Researcher: How does a small helical binder grip a surface where greasy methionines on strands lie beside positively charged arginines and lysines? The target is a DUF3581 domain-containing protein from Gammaproteobacteria.

Target sequence: MFIEEYYSEENQRVSFTRQQASDFAKEIADDFNPIHDVDAKRFCVPGDLLFSIILAKSGLNSKMTFNFSGMVTDTVALAFPTQVTASAQVLDDNGKEYMNYAVSGEHSKCETLIDSLIRSYVEFSGHTFPQILGNLMEKNNVMINPARPMIMYQSMEIDLDTLNLTEVSLELNEQETILTVDGKRGQAKLKFDLLSNGKVVGHGVKYMVLSALREYCHEQMSEVNTRFYAIKDAYYANKK

Starting binder: MTLREAIEKILKKIENIEDPDGFDEVEFEVVQLINKLRKDNPDEADEVRRYFKEVFKKLDEKEEKFE

Modeller: It has to reconcile nonpolar packing with nearby charge. The binder's second helix lies across target M150 and M152, while its acidic side chains meet target R42, R148, R185 and R214. All structures and outcomes here are model predictions, and experiments might show otherwise.

Researcher: Would Q32L/K39L, in the binder's second helix, disrupt binding?

Modeller: No, predicted binding looks undisturbed. L32 keeps glutamine's contact with target S69 and adds M152, while position 39 only grazes target N67 either way. The starting design remains the incumbent.

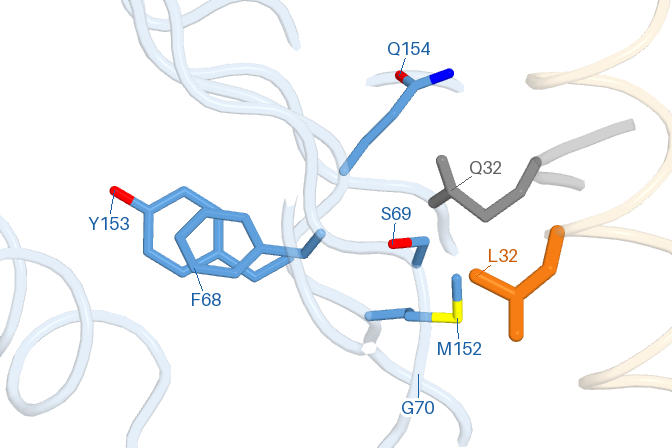
Q32L near target S69 and M152, with the old side chain gray, the new one orange and target residues blue. Only one of the repeated predictions is pictured each time, with dashes for its possible hydrogen bonds; only those that persist from model to model count as bonds in the text.

Researcher: Does F28E/E29D, in the same helix, weaken the hold?

Modeller: No, the modelled hold is about the same, so neither mutation is kept. F28 lies against target G70, M71 and M152, whereas E28 touches M150 and M152 and forms a salt bridge with R42, perhaps an even trade. Position 29 makes no lasting contact.

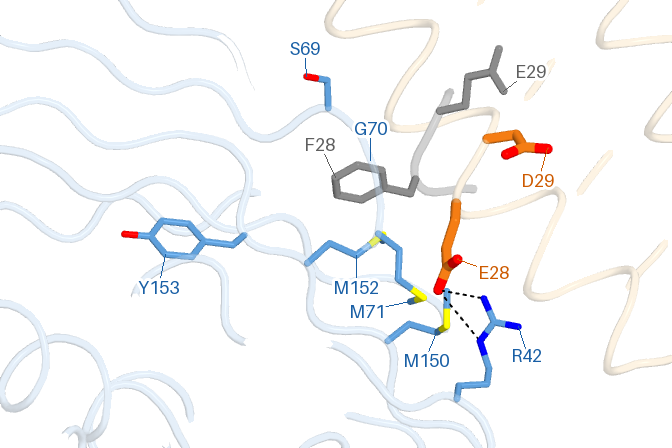
F28E/E29D with target R42, M71, M150 and M152.

Researcher: Say what D24S/F28D does to the interaction.

Modeller: It loosens the predicted interaction and is dropped. Serine cannot reproduce D24's salt bridges to target R42 and R148, and aspartate lacks F28's nonpolar surface. The variant has no reliable placement, so these explanations are only inferences.

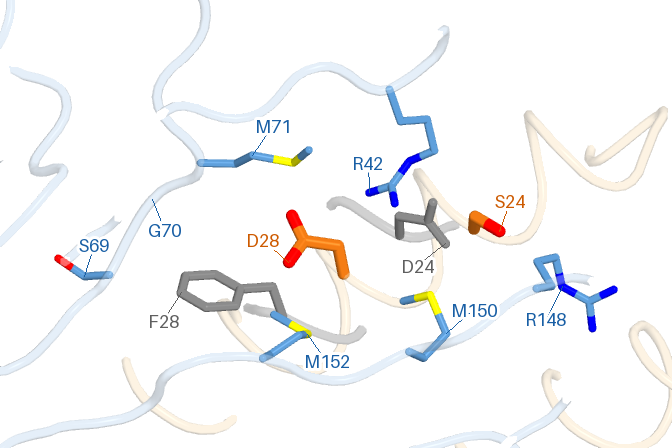
D24S/F28D with target R42, R148, M150 and M152.

Researcher: Is P20W/D24M bad news for binding?

Modeller: No, it is predicted to be very good news, and becomes the incumbent. P20, early in the second helix, offers a backbone hydrogen bond to target R148; W20 spreads over N145, R148, M150 and A212. M24 gives up aspartate's salt bridges but still rests on target R42 and M150. Binder F23 and F28 also reach M150. Broader burial plausibly outweighs the lost charge pairs, though neither mutation can take sole credit.

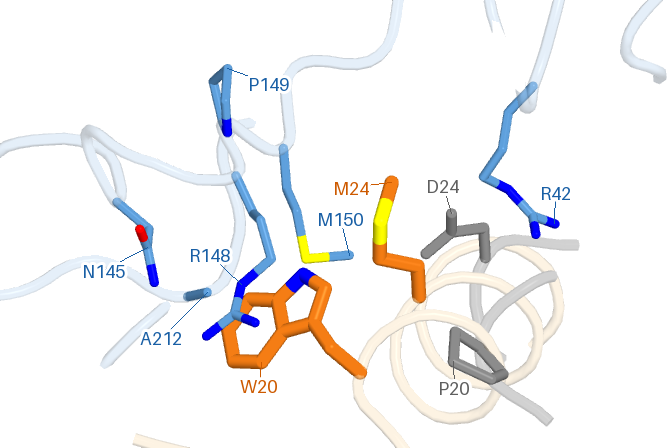
P20W/D24M with target R42, N145, R148, M150 and A212.

Researcher: Does V31F/E64Y improve binding?

Modeller: No, computed binding is worse, and the incumbent stays. F31 adds target Q154 to valine's contacts with M152 and V209, but binder N35 loses its hydrogen bond to Q154, suggesting crowding. In the third helix, Y64 loses glutamate's faint contact with target K184.

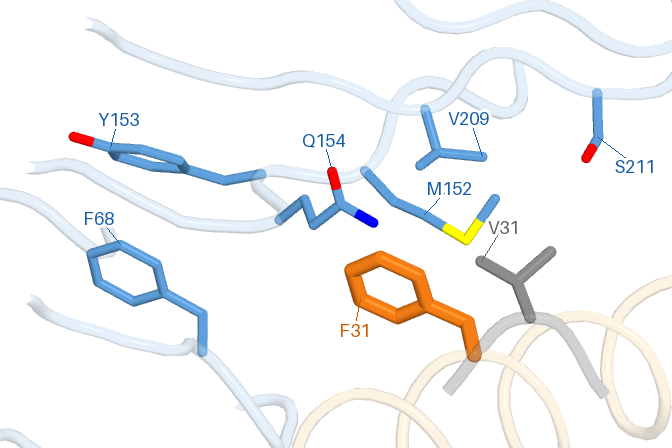
V31F with target M152, Q154 and V209.

Researcher: Is binding lost with V31L/D60V?

Modeller: Yes, predicted binding declines sharply, and the pair is discarded. Valine cannot replace the third helix's salt bridge from D60 to target R185, and leucine may fit poorly where V31 meets target M152 and V209. With no trustworthy pose, the cause stays uncertain.

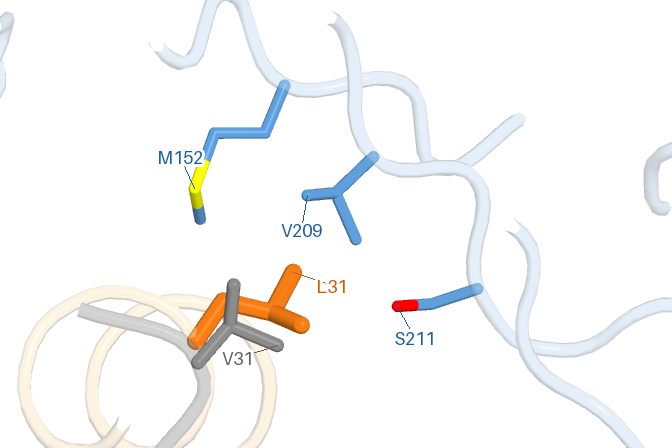
V31L, laid onto the earlier design's pose, with target M152, V209 and S211.

Researcher: Would F23D/E67A disrupt binding?

Modeller: Yes, severely in the model, so neither is kept. D23 trades packing on target M150 for a salt bridge with R148, while the binder's last residue loses its bridge to target K184. The binder shifts, and W20 leaves target R148 and A212. The new charge pair apparently cannot repay those losses.

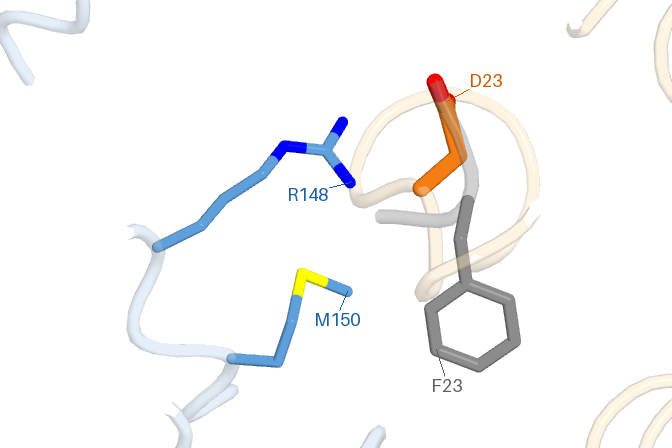
F23D with target R148 and M150, the old binder laid onto the new pose.

Researcher: Does D60E/E67K reduce the hold?

Modeller: Yes, the expected hold is reduced, and the incumbent stands. E60 keeps its charge but loses the bridge to target R185, so side-chain length seems to matter. K67 puts a positive charge beside target K184, replacing attraction with likely repulsion, although binder E64 now pairs with that lysine.

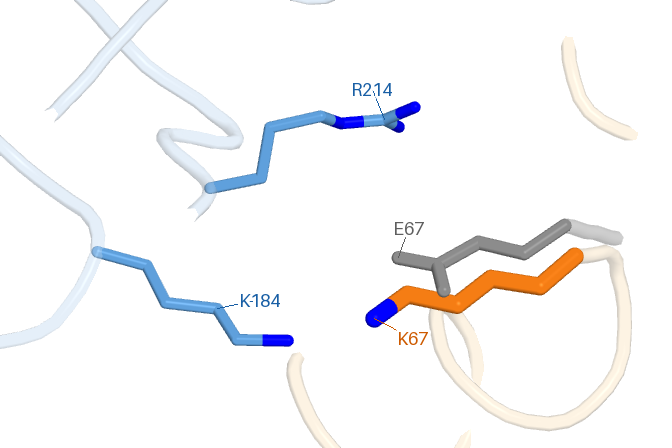
E67K with target K184 and R214.

Researcher: What does R49H/E64D, in the third helix, do to the interaction?

Modeller: Nothing notable is predicted, so it is not adopted. Position 49 only brushes target D182 either way. D64 turns a marginal contact with target K184 into a salt bridge, but binder Q32 loses target M152.

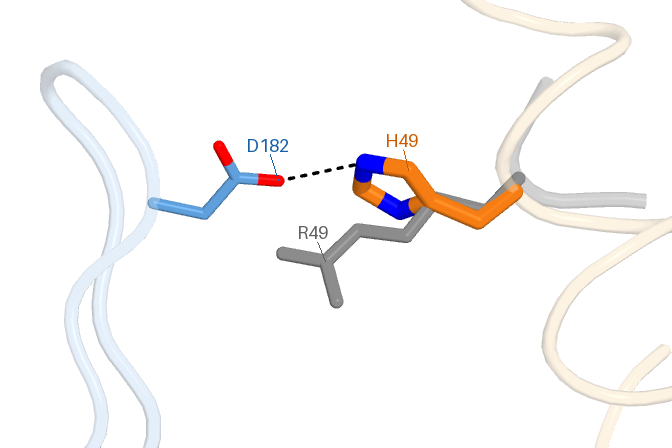
R49H with target D182.

Researcher: Does W20R/E67D spell trouble for binding?

Modeller: Yes, serious trouble by prediction, and it is set aside. Of tryptophan's four target partners, R20 retains only R148, whose positive charge it shares. The shorter D67 loses the bridge to target K184 and merely skims R214. Both changes could contribute.

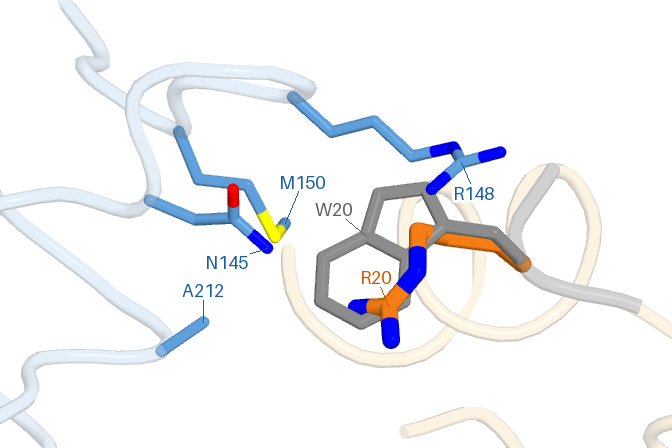
W20R with target N145, R148, M150 and A212.

Researcher: Does F28E/N35H improve binding?

Modeller: Yes, predicted binding improves, making this the incumbent. E28 gives up target M71 but bridges to R42, while staying against M150 and M152, presumably through its carbon stem. H35 still rests on target Q154 but now hydrogen-bonds to N67 instead. F28E was neutral alongside E29D, so the gain may reflect H35, the changed background, or a combination.

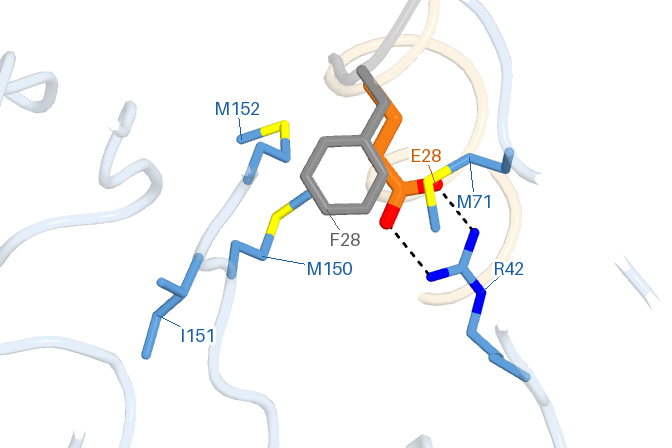
F28E with target R42, M71, M150 and M152.

Researcher: Is binding lost with W20L/F56Y?

Modeller: Yes, modelled binding falls steeply, so the incumbent remains. Position 20 touches target R148 before and after, as position 56 in the third helix does R185. Binder E63 moves from target A212 to R148. These contacts hardly explain the drop, though leucine may cover arginine's flat charged group less well than an aromatic ring does.

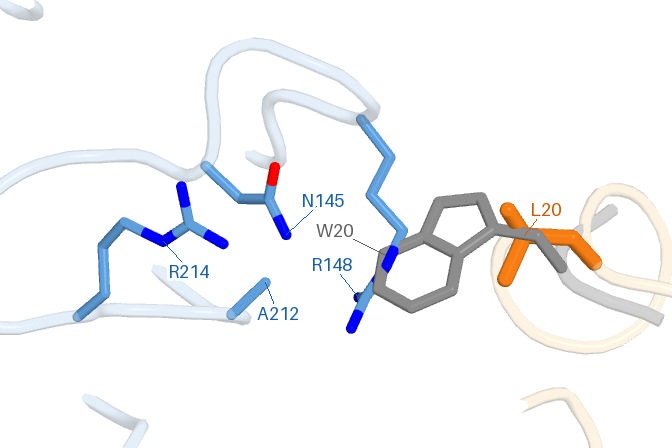
W20L with target N145, R148 and A212.

Researcher: Would W20L/M24E disrupt binding?

Modeller: Yes, computed binding suffers, and neither mutation is carried forward. L20 again touches target R148. E24 replaces methionine's packing on target R42 with salt bridges to R42 and R148, keeping contact with M150. Those bridges may partly offset losing tryptophan, but the pair still falls short.

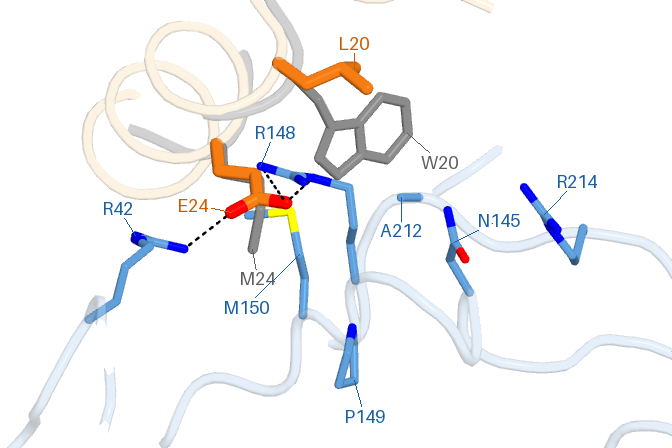
W20L/M24E with target R42, R148 and M150.

Researcher: Does E25D/Q32F weaken the hold?

Modeller: No, the predicted hold becomes firmer, and this is now the incumbent. Q32 scarcely reaches the target, whereas F32 covers F68, S69, G70, M71 and M152, a patch where glycine probably leaves room for a ring. D25 converts a glancing contact with target R42 into a salt bridge. Binder D21 also pairs with R42, and binder K36 with target E97. Either mutation could be responsible, or both.

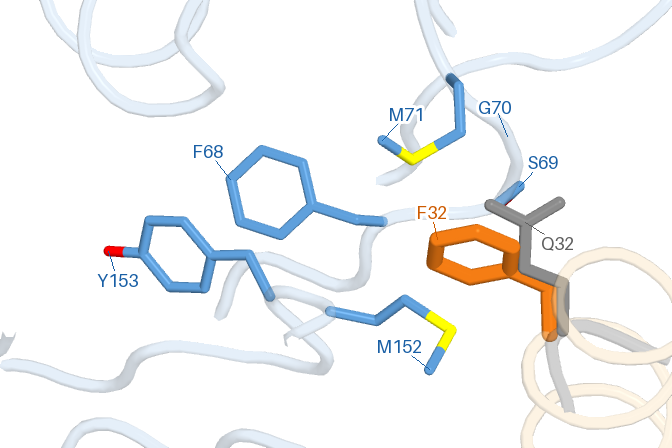
Q32F with target F68, S69, G70, M71 and M152.

Researcher: Say what F56Y/K58A does to the interaction.

Modeller: The modelled interaction holds, with no gain to keep. Tyrosine lies against target R185 as phenylalanine does, and nearby binder position 58 has no persistent target contact. Binder E28 loses target M150 without evident cost.

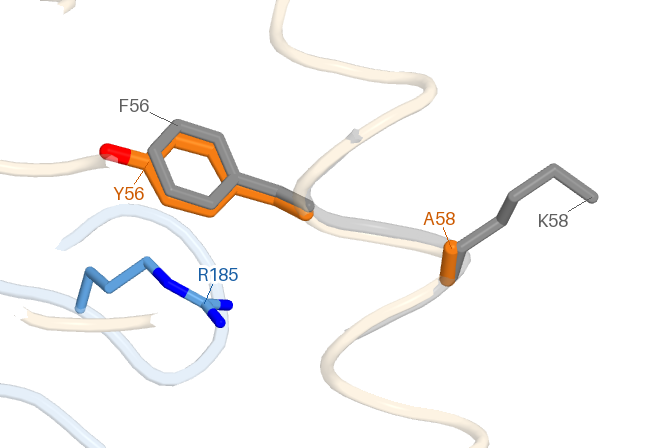
F56Y/K58A with target R185.

Researcher: Is L3V/V55I bad news for binding?

Modeller: Neither good nor bad, by prediction, so the incumbent stays. These conservative swaps in the first and third helices make no stable target contact, before or after.

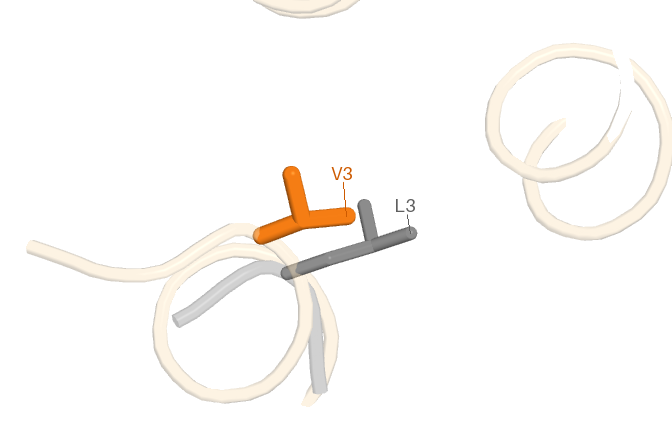
L3V, with no target residue close enough to be drawn.

Researcher: Does K39L/F56Y improve binding?

Modeller: No, it is predicted to be roughly neutral and is not retained. Leucine rests on target N67 as lysine does, suggesting that the charge matters little here. Y56 preserves the contact with target R185.

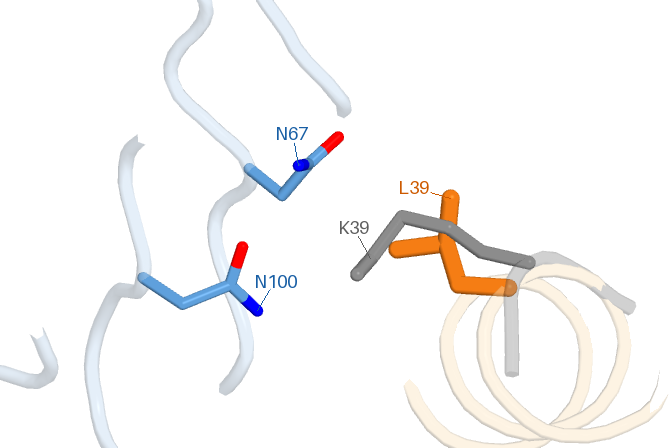
K39L with target N67 and N100.

Researcher: Is binding lost with E18G/F56Y?

Modeller: No, expected binding is preserved, and the incumbent is unchanged. Binder loop position 18 stays clear of the target, and Y56 again meets target R185. Binder K36 loses its bridge to target E97, which suggests that this pair is dispensable.

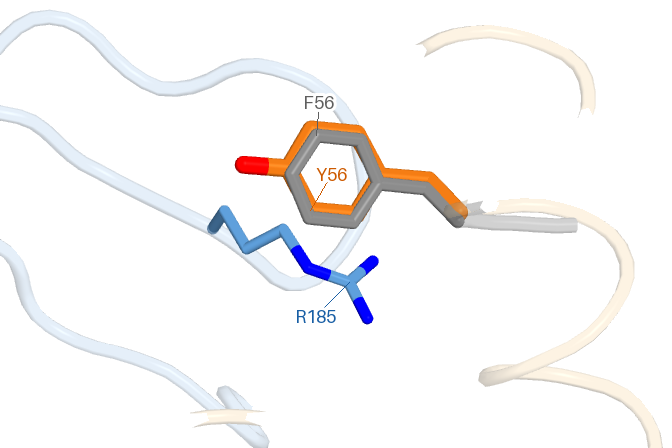
F56Y with target R185.

Researcher: Which design comes out best?

Modeller: The one carrying P20W/D24M/E25D/F28E/Q32F/N35H. It is predicted to bind far better than the start, with a confidently modelled interface.

Final binder: MTLREAIEKILKKIENIEDWDGFMDVEEEVVFLIHKLRKDNPDEADEVRRYFKEVFKKLDEKEEKFE

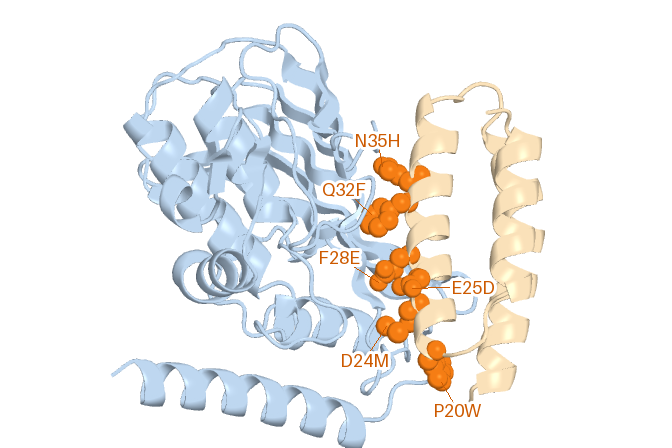
The whole final complex, target pale blue and binder pale orange, with side chains that differ from the start as orange spheres.

Researcher: What does this target want from a binder?

Modeller: The predictions favor a nonpolar face on the second helix: W20 against target R148, F23 and M24 on M150, compact V31 on M152 and V209, and aromatic F32 over F68 through M71. Tryptophan seems especially valuable, since every variant replacing it fares worse, and one partner mutation, F56Y, looks harmless elsewhere.

Around that face, they favor acids matched to the target's positive charges: binder D21, D25 and E28 toward R42, E27 and D60 toward R185, and E63 toward K184. Binder H35 supplies a hydrogen bond to target N67, and either phenylalanine or tyrosine at 56 suits target R185.

They argue against leucine or arginine at binder position 20, acid at 23, larger residues at 31, replacing D60, and positive charge near target K184. Because the mutations come in pairs, each warning is an inference.